# Nanobody variants against a helical face of a putative transposase

This site on a putative transposase posed a problem of mixed chemistry. Its largely helical surface sets alanines and isoleucines among glutamates and glutamines, so a binder has to cover hydrocarbon without stranding polar groups away from water or a hydrogen-bond partner.

Target sequence: MLKAFKYRLYPTKPQVKDLERILELCRQLYNAALQERRDAYKKAKKTISACEQNNYLPEIRAEIPEYNRIHSQVLQDVIKRVDLAFKGFFRRVKARGKAGYHRFKGKGRYDSFTFPQAGTTGAKLQKDGKRVLIYGIGSVKIKLHRPLEGRVKTATIKRKVSIGTSSLSVRWNPSLCLQARRPSA

Starting nanobody: QVQLVESGGGMVQPGGSLRLSCAASGFSYILYAMSWVRRAPGKGPEWVSTISQFSRNTDYADSVKGRFTISRDNAKNTLYLQMNSLKPEDTALYYCAKSKYGGGDEYDYWGQGTQVTVSS

Structure prediction before any mutation:
Amino acid sequence: MLKAFKYRLYPTKPQVKDLERILELCRQLYNAALQERRDAYKKAKKTISACEQNNYLPEIRAEIPEYNRIHSQVLQDVIKRVDLAFKGFFRRVKARGKAGYHRFKGKGRYDSFTFPQAGTTGAKLQKDGKRVLIYGIGSVKIKLHRPLEGRVKTATIKRKVSIGTSSLSVRWNPSLCLQARRPSA
Amino acid sequence: QVQLVESGGGMVQPGGSLRLSCAASGFSYILYAMSWVRRAPGKGPEWVSTISQFSRNTDYADSVKGRFTISRDNAKNTLYLQMNSLKPEDTALYYCAKSKYGGGDEYDYWGQGTQVTVSS
Repeated sequence: MLKAFKYRLYPTKPQVKDLERILELCRQLYNAALQERRDAYKKAKKTISACEQNNYLPEIRAEIPEYNRIHSQVLQDVIKRVDLAFKGFFRRVKARGKAGYHRFKGKGRYDSFTFPQAGTTGAKLQKDGKRVLIYGIGSVKIKLHRPLEGRVKTATIKRKVSIGTSSLSVRWNPSLCLQARRPSA
Repeated sequence: QVQLVESGGGMVQPGGSLRLSCAASGFSYILYAMSWVRRAPGKGPEWVSTISQFSRNTDYADSVKGRFTISRDNAKNTLYLQMNSLKPEDTALYYCAKSKYGGGDEYDYWGQGTQVTVSS
């Protein structure tokens, strides 16, 4: 049984910049993969699989070396999100005869990234209980309002925007959501 | 700063061949579909061909199918159009266009164009 543990992160200004850059790179990949699927289906009723798109990730990382700072699991999750959007689209087409395509993600609209197999990589809570090591970012201050229980399976870093502030004064308030399974032993 | 620079145009006789190139810079080239668009004298823009991002799916206007081949070299950030069996009606200014997200007929950047003239 998986339980969700959500904690507030307190990154430094440089760490916020790195988090924002990871989200922007993921957004660009999401939109590229979505456009490719939309165009193939719109023009020729051709379906492109997540497996096919994942096979191009090595070439993308070779041509845009900045993607090498992002764990491969995170990039594979971007492709999975595109795949899930299209599975939803196809269900609506089957049920209704047509449906609207999923939207491209505008700047700032891609607001989370996920390590689907976080295990010992991705997001590792440090022994002091005050910091978490996040792949591609470093050691980030965390506030544990309750203890983490079980073995971590997934880790999601999500940007949250303070409600009630102007767009010019929006604060970056990231959180970490861990999906953990009870120990088998 | 996005830049698209077309080259390879010129004058050829009917039945001849040309290869157009487009050097791209200032953006993450591999992540975008790329298109060729042409403008004949006194006419509006006409879509010629599109090539998709990483799977490299191609599509062509009916008027050029079987004669033109679009390709891309993602390592060199370069788009190509091989034009064979050229006809006088292919005479136009040929533009390289970067697709916006949303399909092959929405573009956010264009080159200056390269002139192709097919005449006896």

All structures and binding effects here were inferred by computation, not observed. Numbering is sequential along each chain and follows no antibody scheme. Target residues are identified as such, and all others are the binder's.

## The CDR2 aromatic and CDR1

In round 1, grafting p.Phe54Leu + p.Gly104His onto the starting nanobody, the initial working design, left its predicted grip about the same. Leucine kept much of the ring's packing, gave up target Ala32 and Tyr56, and made a backbone hydrogen bond to target Glu36. His104 found no steady partner, and neither change was kept.

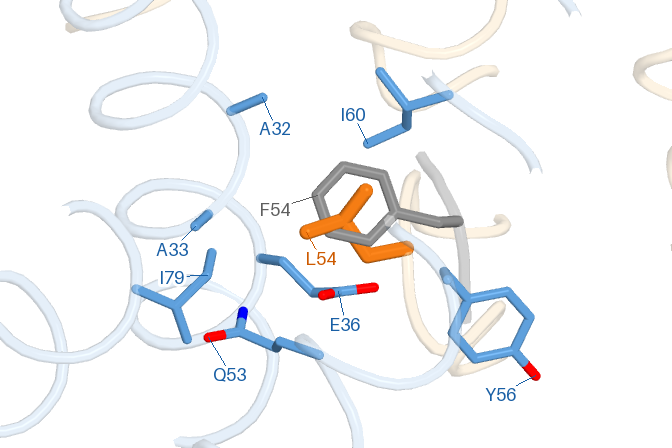
The p.Phe54Leu change near target Ala32, Glu36 and Tyr56, with the old side chain gray, the new one orange and target residues blue. These views use one predicted model apiece and draw its polar contacts as dashes; the text counts only contacts that most of the models share.

The consequence of p.Ser28Ile + p.Leu31Val in round 2 was much weaker predicted binding. Leu31 had rested against target Gln28, Ala32 and Ile64, whereas the shorter valine only grazed the surface. Ile28 reached target Tyr67, but the pose shifted and Ile30 came away from target Ile60 and Glu63.

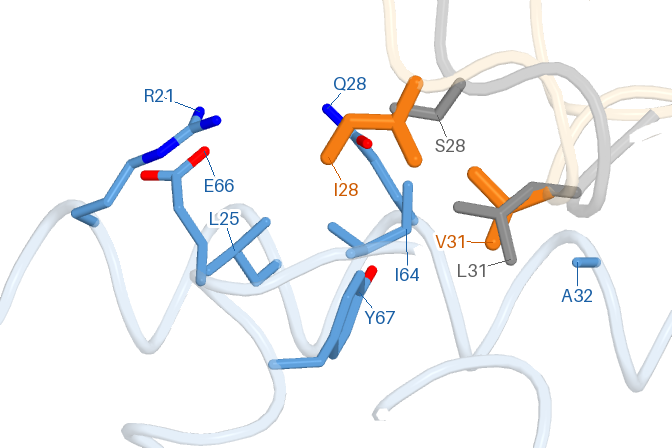
The p.Ser28Ile + p.Leu31Val changes near target Gln28, Ala32, Ile64 and Tyr67.

With p.Leu31Glu + p.Gln53Asn in round 3, the binder was expected to bind about as tightly. In a shifted pose, Glu31 formed a salt bridge with target Arg27 and a hydrogen bond to target Asn31. These may have offset its closeness to target Glu24, reduced Ile30 packing and the loss of Gln53's hydrogen bonds. The working design stood.

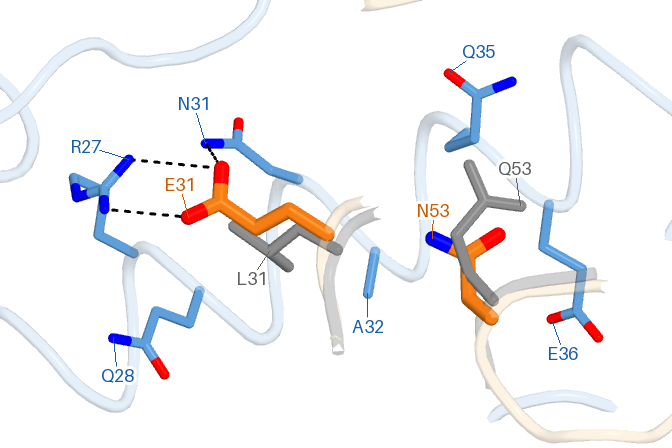
The p.Leu31Glu + p.Gln53Asn changes near target Arg27, Asn31 and Gln35, with the old binder laid onto the new pose.

## The CDR3 contact

Introducing p.Tyr101Gln in round 4 improved the predicted grip, and the change was carried forward. Tyrosine had lain against target Asn31, Ala32, Gln35 and Phe104. Glutamine kept the Asn31 and Ala32 contacts and hydrogen-bonded to the latter's backbone, while Ser99 bonded to target Gln35. A flexible amide may have suited this polar stretch better than a ring.

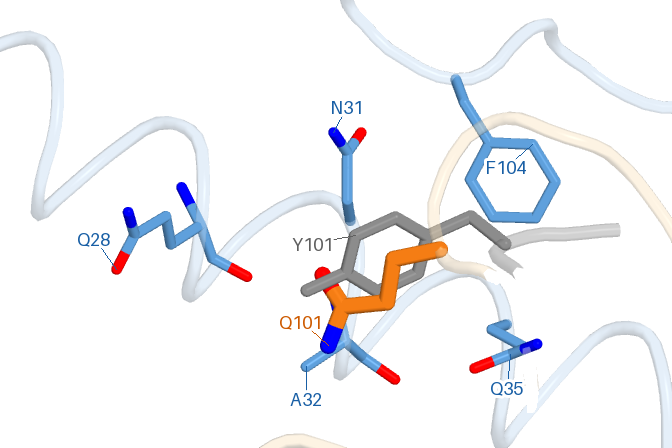
The p.Tyr101Gln change near target Asn31, Ala32 and Gln35.

## CDR1 and the surface around target Ile64

Round 5, p.Ser28Trp + p.Gln53Gly, strengthened predicted binding, and both changes entered the working design. Serine had touched only target Ile64, while the indole also covered target Arg21, Leu25 and Gln28. Gly53 traded glutamine's hydrogen bonds for a backbone bond to target Glu36. Either the broader packing or the new backbone contact could have been responsible.

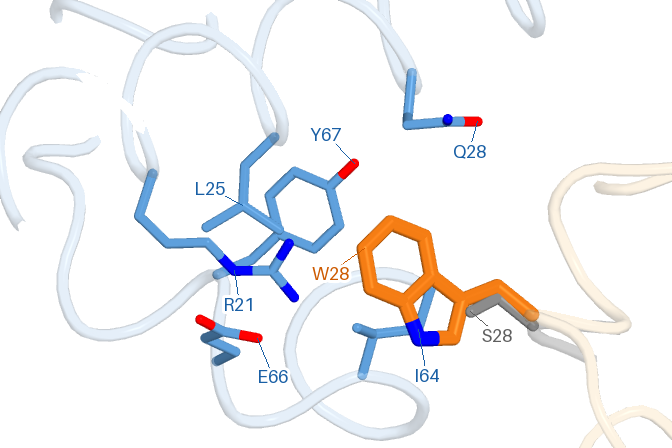
The p.Ser28Trp change near target Arg21, Leu25, Gln28 and Ile64.

With p.Leu31Ile in round 6, the binder was expected to bind far less tightly. Isoleucine touched target Ile60 but lost target Ala32 and Ile64, and the backbones of Gly53 and Phe54 let go of target Glu36. Since the side chains are isomers, shape was the likely cause, with branching at the beta carbon unsettling the neighbouring loop.

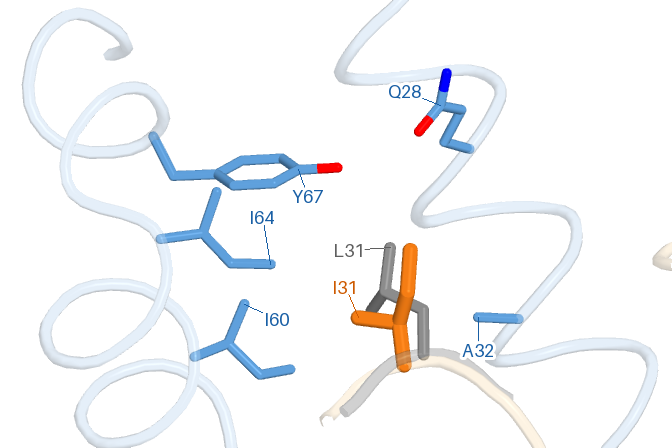
The p.Leu31Ile change near target Ala32, Ile60 and Ile64.

Grafting p.Leu31Val + p.Tyr32Trp onto the working design in round 7 greatly loosened its modelled grip. Valine, also beta-branched, exchanged leucine's contacts for target Ile60, and Trp32 merely brushed target Gln28, as tyrosine had. Ile30 lost some packing, and Gly53 again lost its bond to target Glu36.

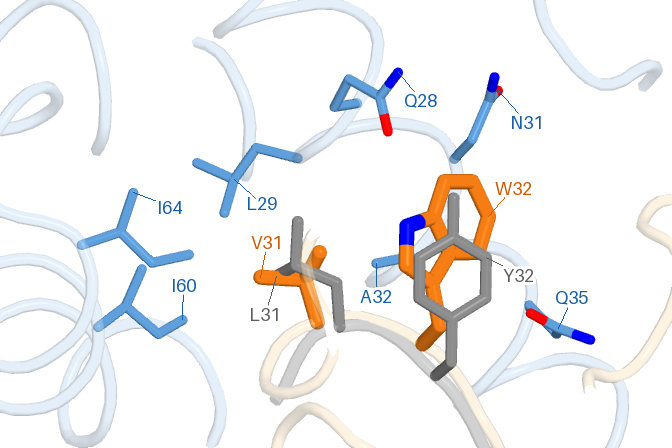
The p.Leu31Val + p.Tyr32Trp changes near target Gln28, Ala32 and Ile60.

The consequence of p.Leu31Thr + p.Ser52Gln in round 8 was sharply weakened computed binding. Thr31 hydrogen-bonded to target Gln28, and position 52 moved its hydrogen bond from target Glu36 to target Asp39. These polar contacts apparently could not replace leucine's packing and the Gly53 backbone bond.

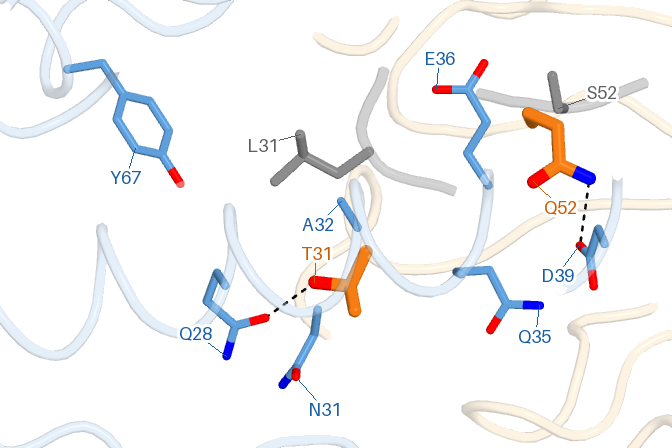
The p.Leu31Thr + p.Ser52Gln changes near target Gln28, Glu36 and Asp39.

## The pocket around target Ala33 and Tyr56

With p.Phe54Tyr + p.Gly104Ile in round 9, binding was expected to be about as tight. Tyrosine kept most of the ring's contacts and added a hydrogen bond to target Gln53. Ile104 reached target Arg38 and Lys42, where glycine had no steady contact. The pair was not kept.

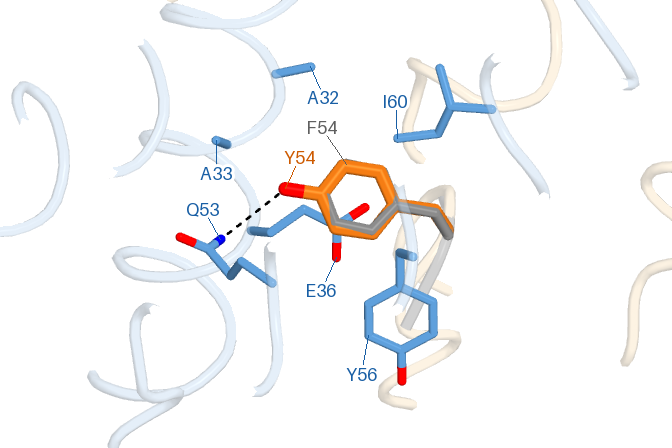
The p.Phe54Tyr change near target Gln53, Tyr56 and Ile60.

Adding p.Phe54Tyr alone in round 10 also left the predicted grip essentially unchanged, so phenylalanine stayed. The packing was preserved, and the bond to target Gln53 perhaps only repaid the cost of taking the hydroxyl out of water. By comparison, Ile104 had contributed little.

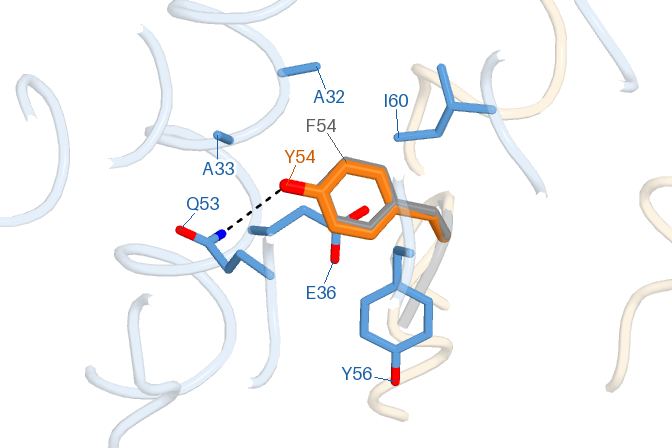
The p.Phe54Tyr change near target Ala33, Glu36 and Gln53.

Round 11, p.Ala33His + p.Phe54Ile, weakened predicted binding. His33 gained packing against target Gln35 and Glu36 and a hydrogen bond to target Asp39, but Ile54 no longer reached target Ala33. Poorer filling of the pocket was plausible, although a cost from the bulkier histidine could not be excluded.

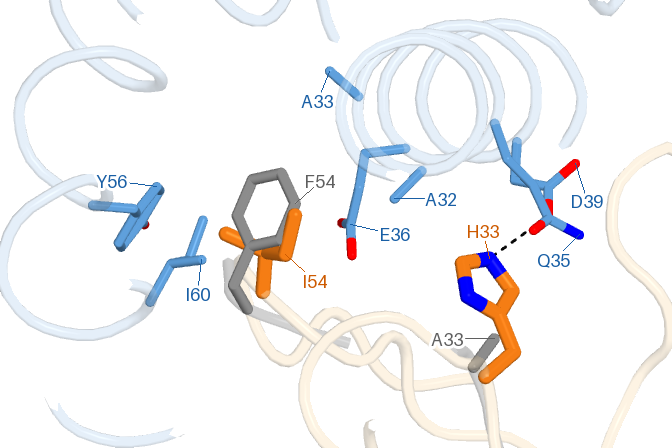
The p.Ala33His + p.Phe54Ile changes near target Ala33, Glu36 and Asp39.

## The charged rim

With p.Arg56Gly + p.Gln101Pro in round 12, the binder was expected to bind much less tightly. The salt bridge from Arg56 to target Glu59 disappeared, as did Gln101's contact with target Asn31 and hydrogen bonds from CDR2 to target Glu36. Glycine loosens a backbone and proline constrains it, so either might also have reshaped its loop.

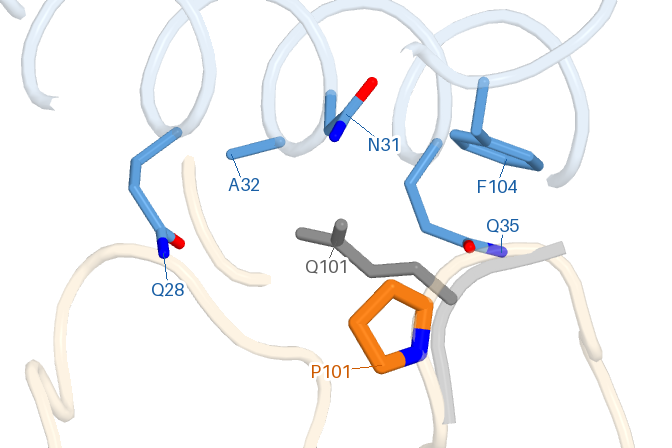
The p.Gln101Pro change near target Asn31, Ala32 and Gln35.

Putting p.Thr50Gln into the working design in round 13 left its modelled grip much the same. Threonine had scarcely reached target Lys43, whereas glutamine hydrogen-bonded to it and Asp105 added a salt bridge. Competition from water may have made these contacts worth little, and the change was dropped.

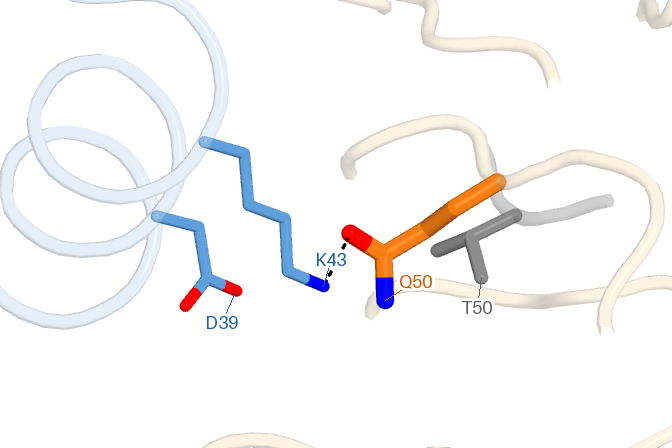
The p.Thr50Gln change near target Asp39 and Lys43.

The consequence of p.Ile30Tyr + p.Arg56Asn in round 14 was far weaker predicted binding. Ile30 had nestled among target Glu59, Ile60, Glu63 and Ile64, and Arg56 had paired with that same Glu59. The variant could not be placed reliably, so there were no new contacts to explain the loss.

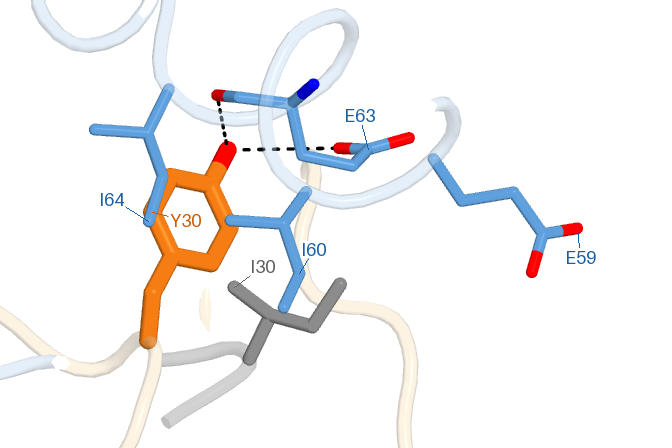
The p.Ile30Tyr change near target Glu59, Ile60, Glu63 and Ile64.

## CDR2 around target Glu36

With p.Trp28Ser + p.Ser55Gly in round 15, binding was expected to be far looser. Position 28 fell back to touching only target Ile64. Gly55 lacked serine's hydrogen bond to target Glu36, and positions 52 to 54 lost theirs too. Both loops had given up contacts, so the blame could not be divided.

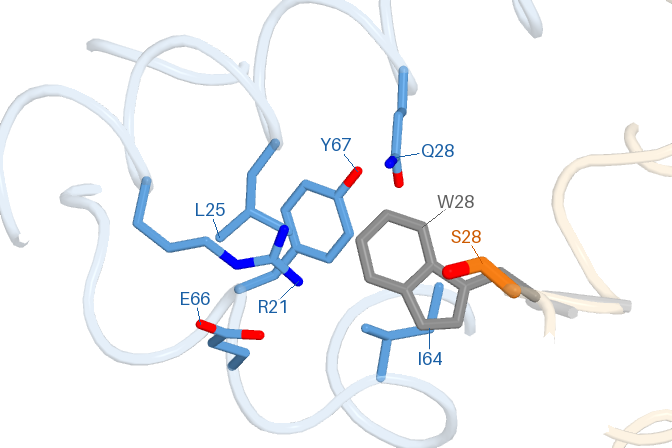
The p.Trp28Ser change near target Leu25, Gln28 and Ile64.

Grafting p.Ser55Val + p.Asp105Gly onto the working design in round 16 improved its predicted grip, and both were kept. Valine held target Glu36 through its backbone and extended the packing from target Tyr56 to target Ile48 and Gln53. Asp105 had only skimmed target Lys42, and glycine made no steady contact. Valine offered the more visible explanation, but it was never tested alone.

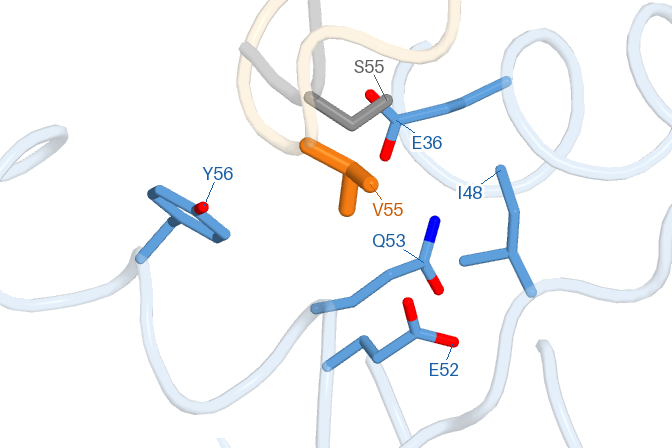
The p.Ser55Val change near target Glu36, Ile48, Gln53 and Tyr56.

Round 17, p.Thr50Asp + p.Phe54Arg, greatly weakened computed binding. Asp50 formed a salt bridge with target Lys43, and Arg54 another with target Glu36, but the ring's contacts with target Ala33 and Gln53 were lost. Placing a charge in a partly hydrophobic pocket may have cost more than the pairing returned.

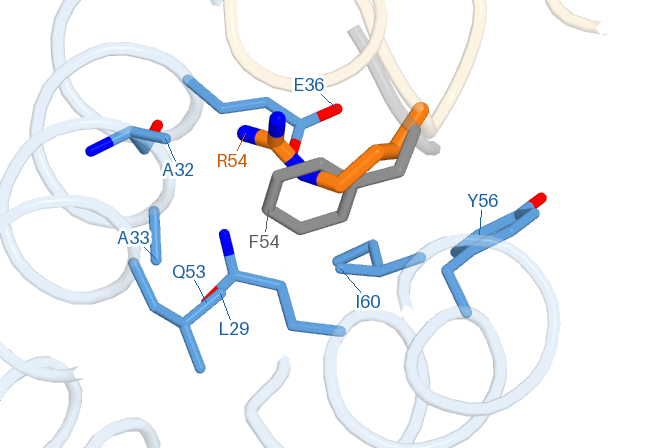
The p.Phe54Arg change near target Ala33, Glu36, Tyr56 and Ile60.

## The interface as a whole

The best design came from round 16 and carried p.Ser28Trp + p.Gln53Gly + p.Ser55Val + p.Tyr101Gln + p.Asp105Gly. It was predicted to bind far better than the start, with a confidently modelled interface.

Final nanobody: QVQLVESGGGMVQPGGSLRLSCAASGFWYILYAMSWVRRAPGKGPEWVSTISGFVRNTDYADSVKGRFTISRDNAKNTLYLQMNSLKPEDTALYYCAKSKQGGGGEYDYWGQGTQVTVSS

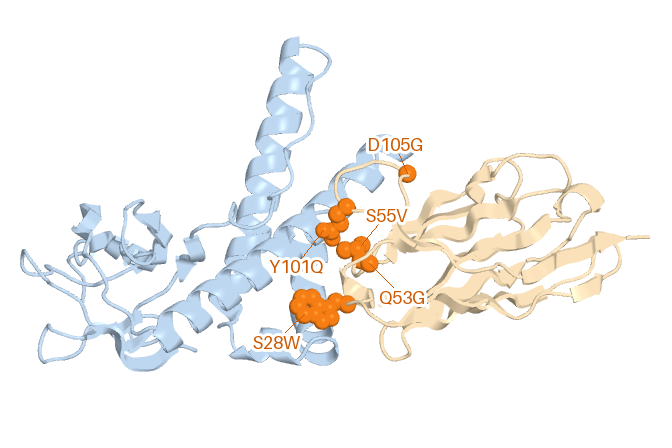
The whole final complex, with the target pale blue, the binder pale orange and side chains that differ from the start as orange spheres.

The predictions favoured a hydrophobic CDR1 gathered around target Ile64, with a broad aromatic at 28, isoleucine at 30 and leucine at 31. In CDR2 they favoured phenylalanine or tyrosine at 54, with leucine tolerated in one pairing. Around it, the best design had glycine at 53, a small hydrophobic side chain at 55, hydrogen bonds to target Glu36 and Arg56 facing target Glu59. At 101, glutamine was preferred to tyrosine.

They disfavoured every variant with a beta-branched residue at 31, along with the pairs that put arginine at 54 or removed Arg56. Large predicted losses often coincided with broken backbone bonds to target Glu36, while extra polar contacts at the rim bought little.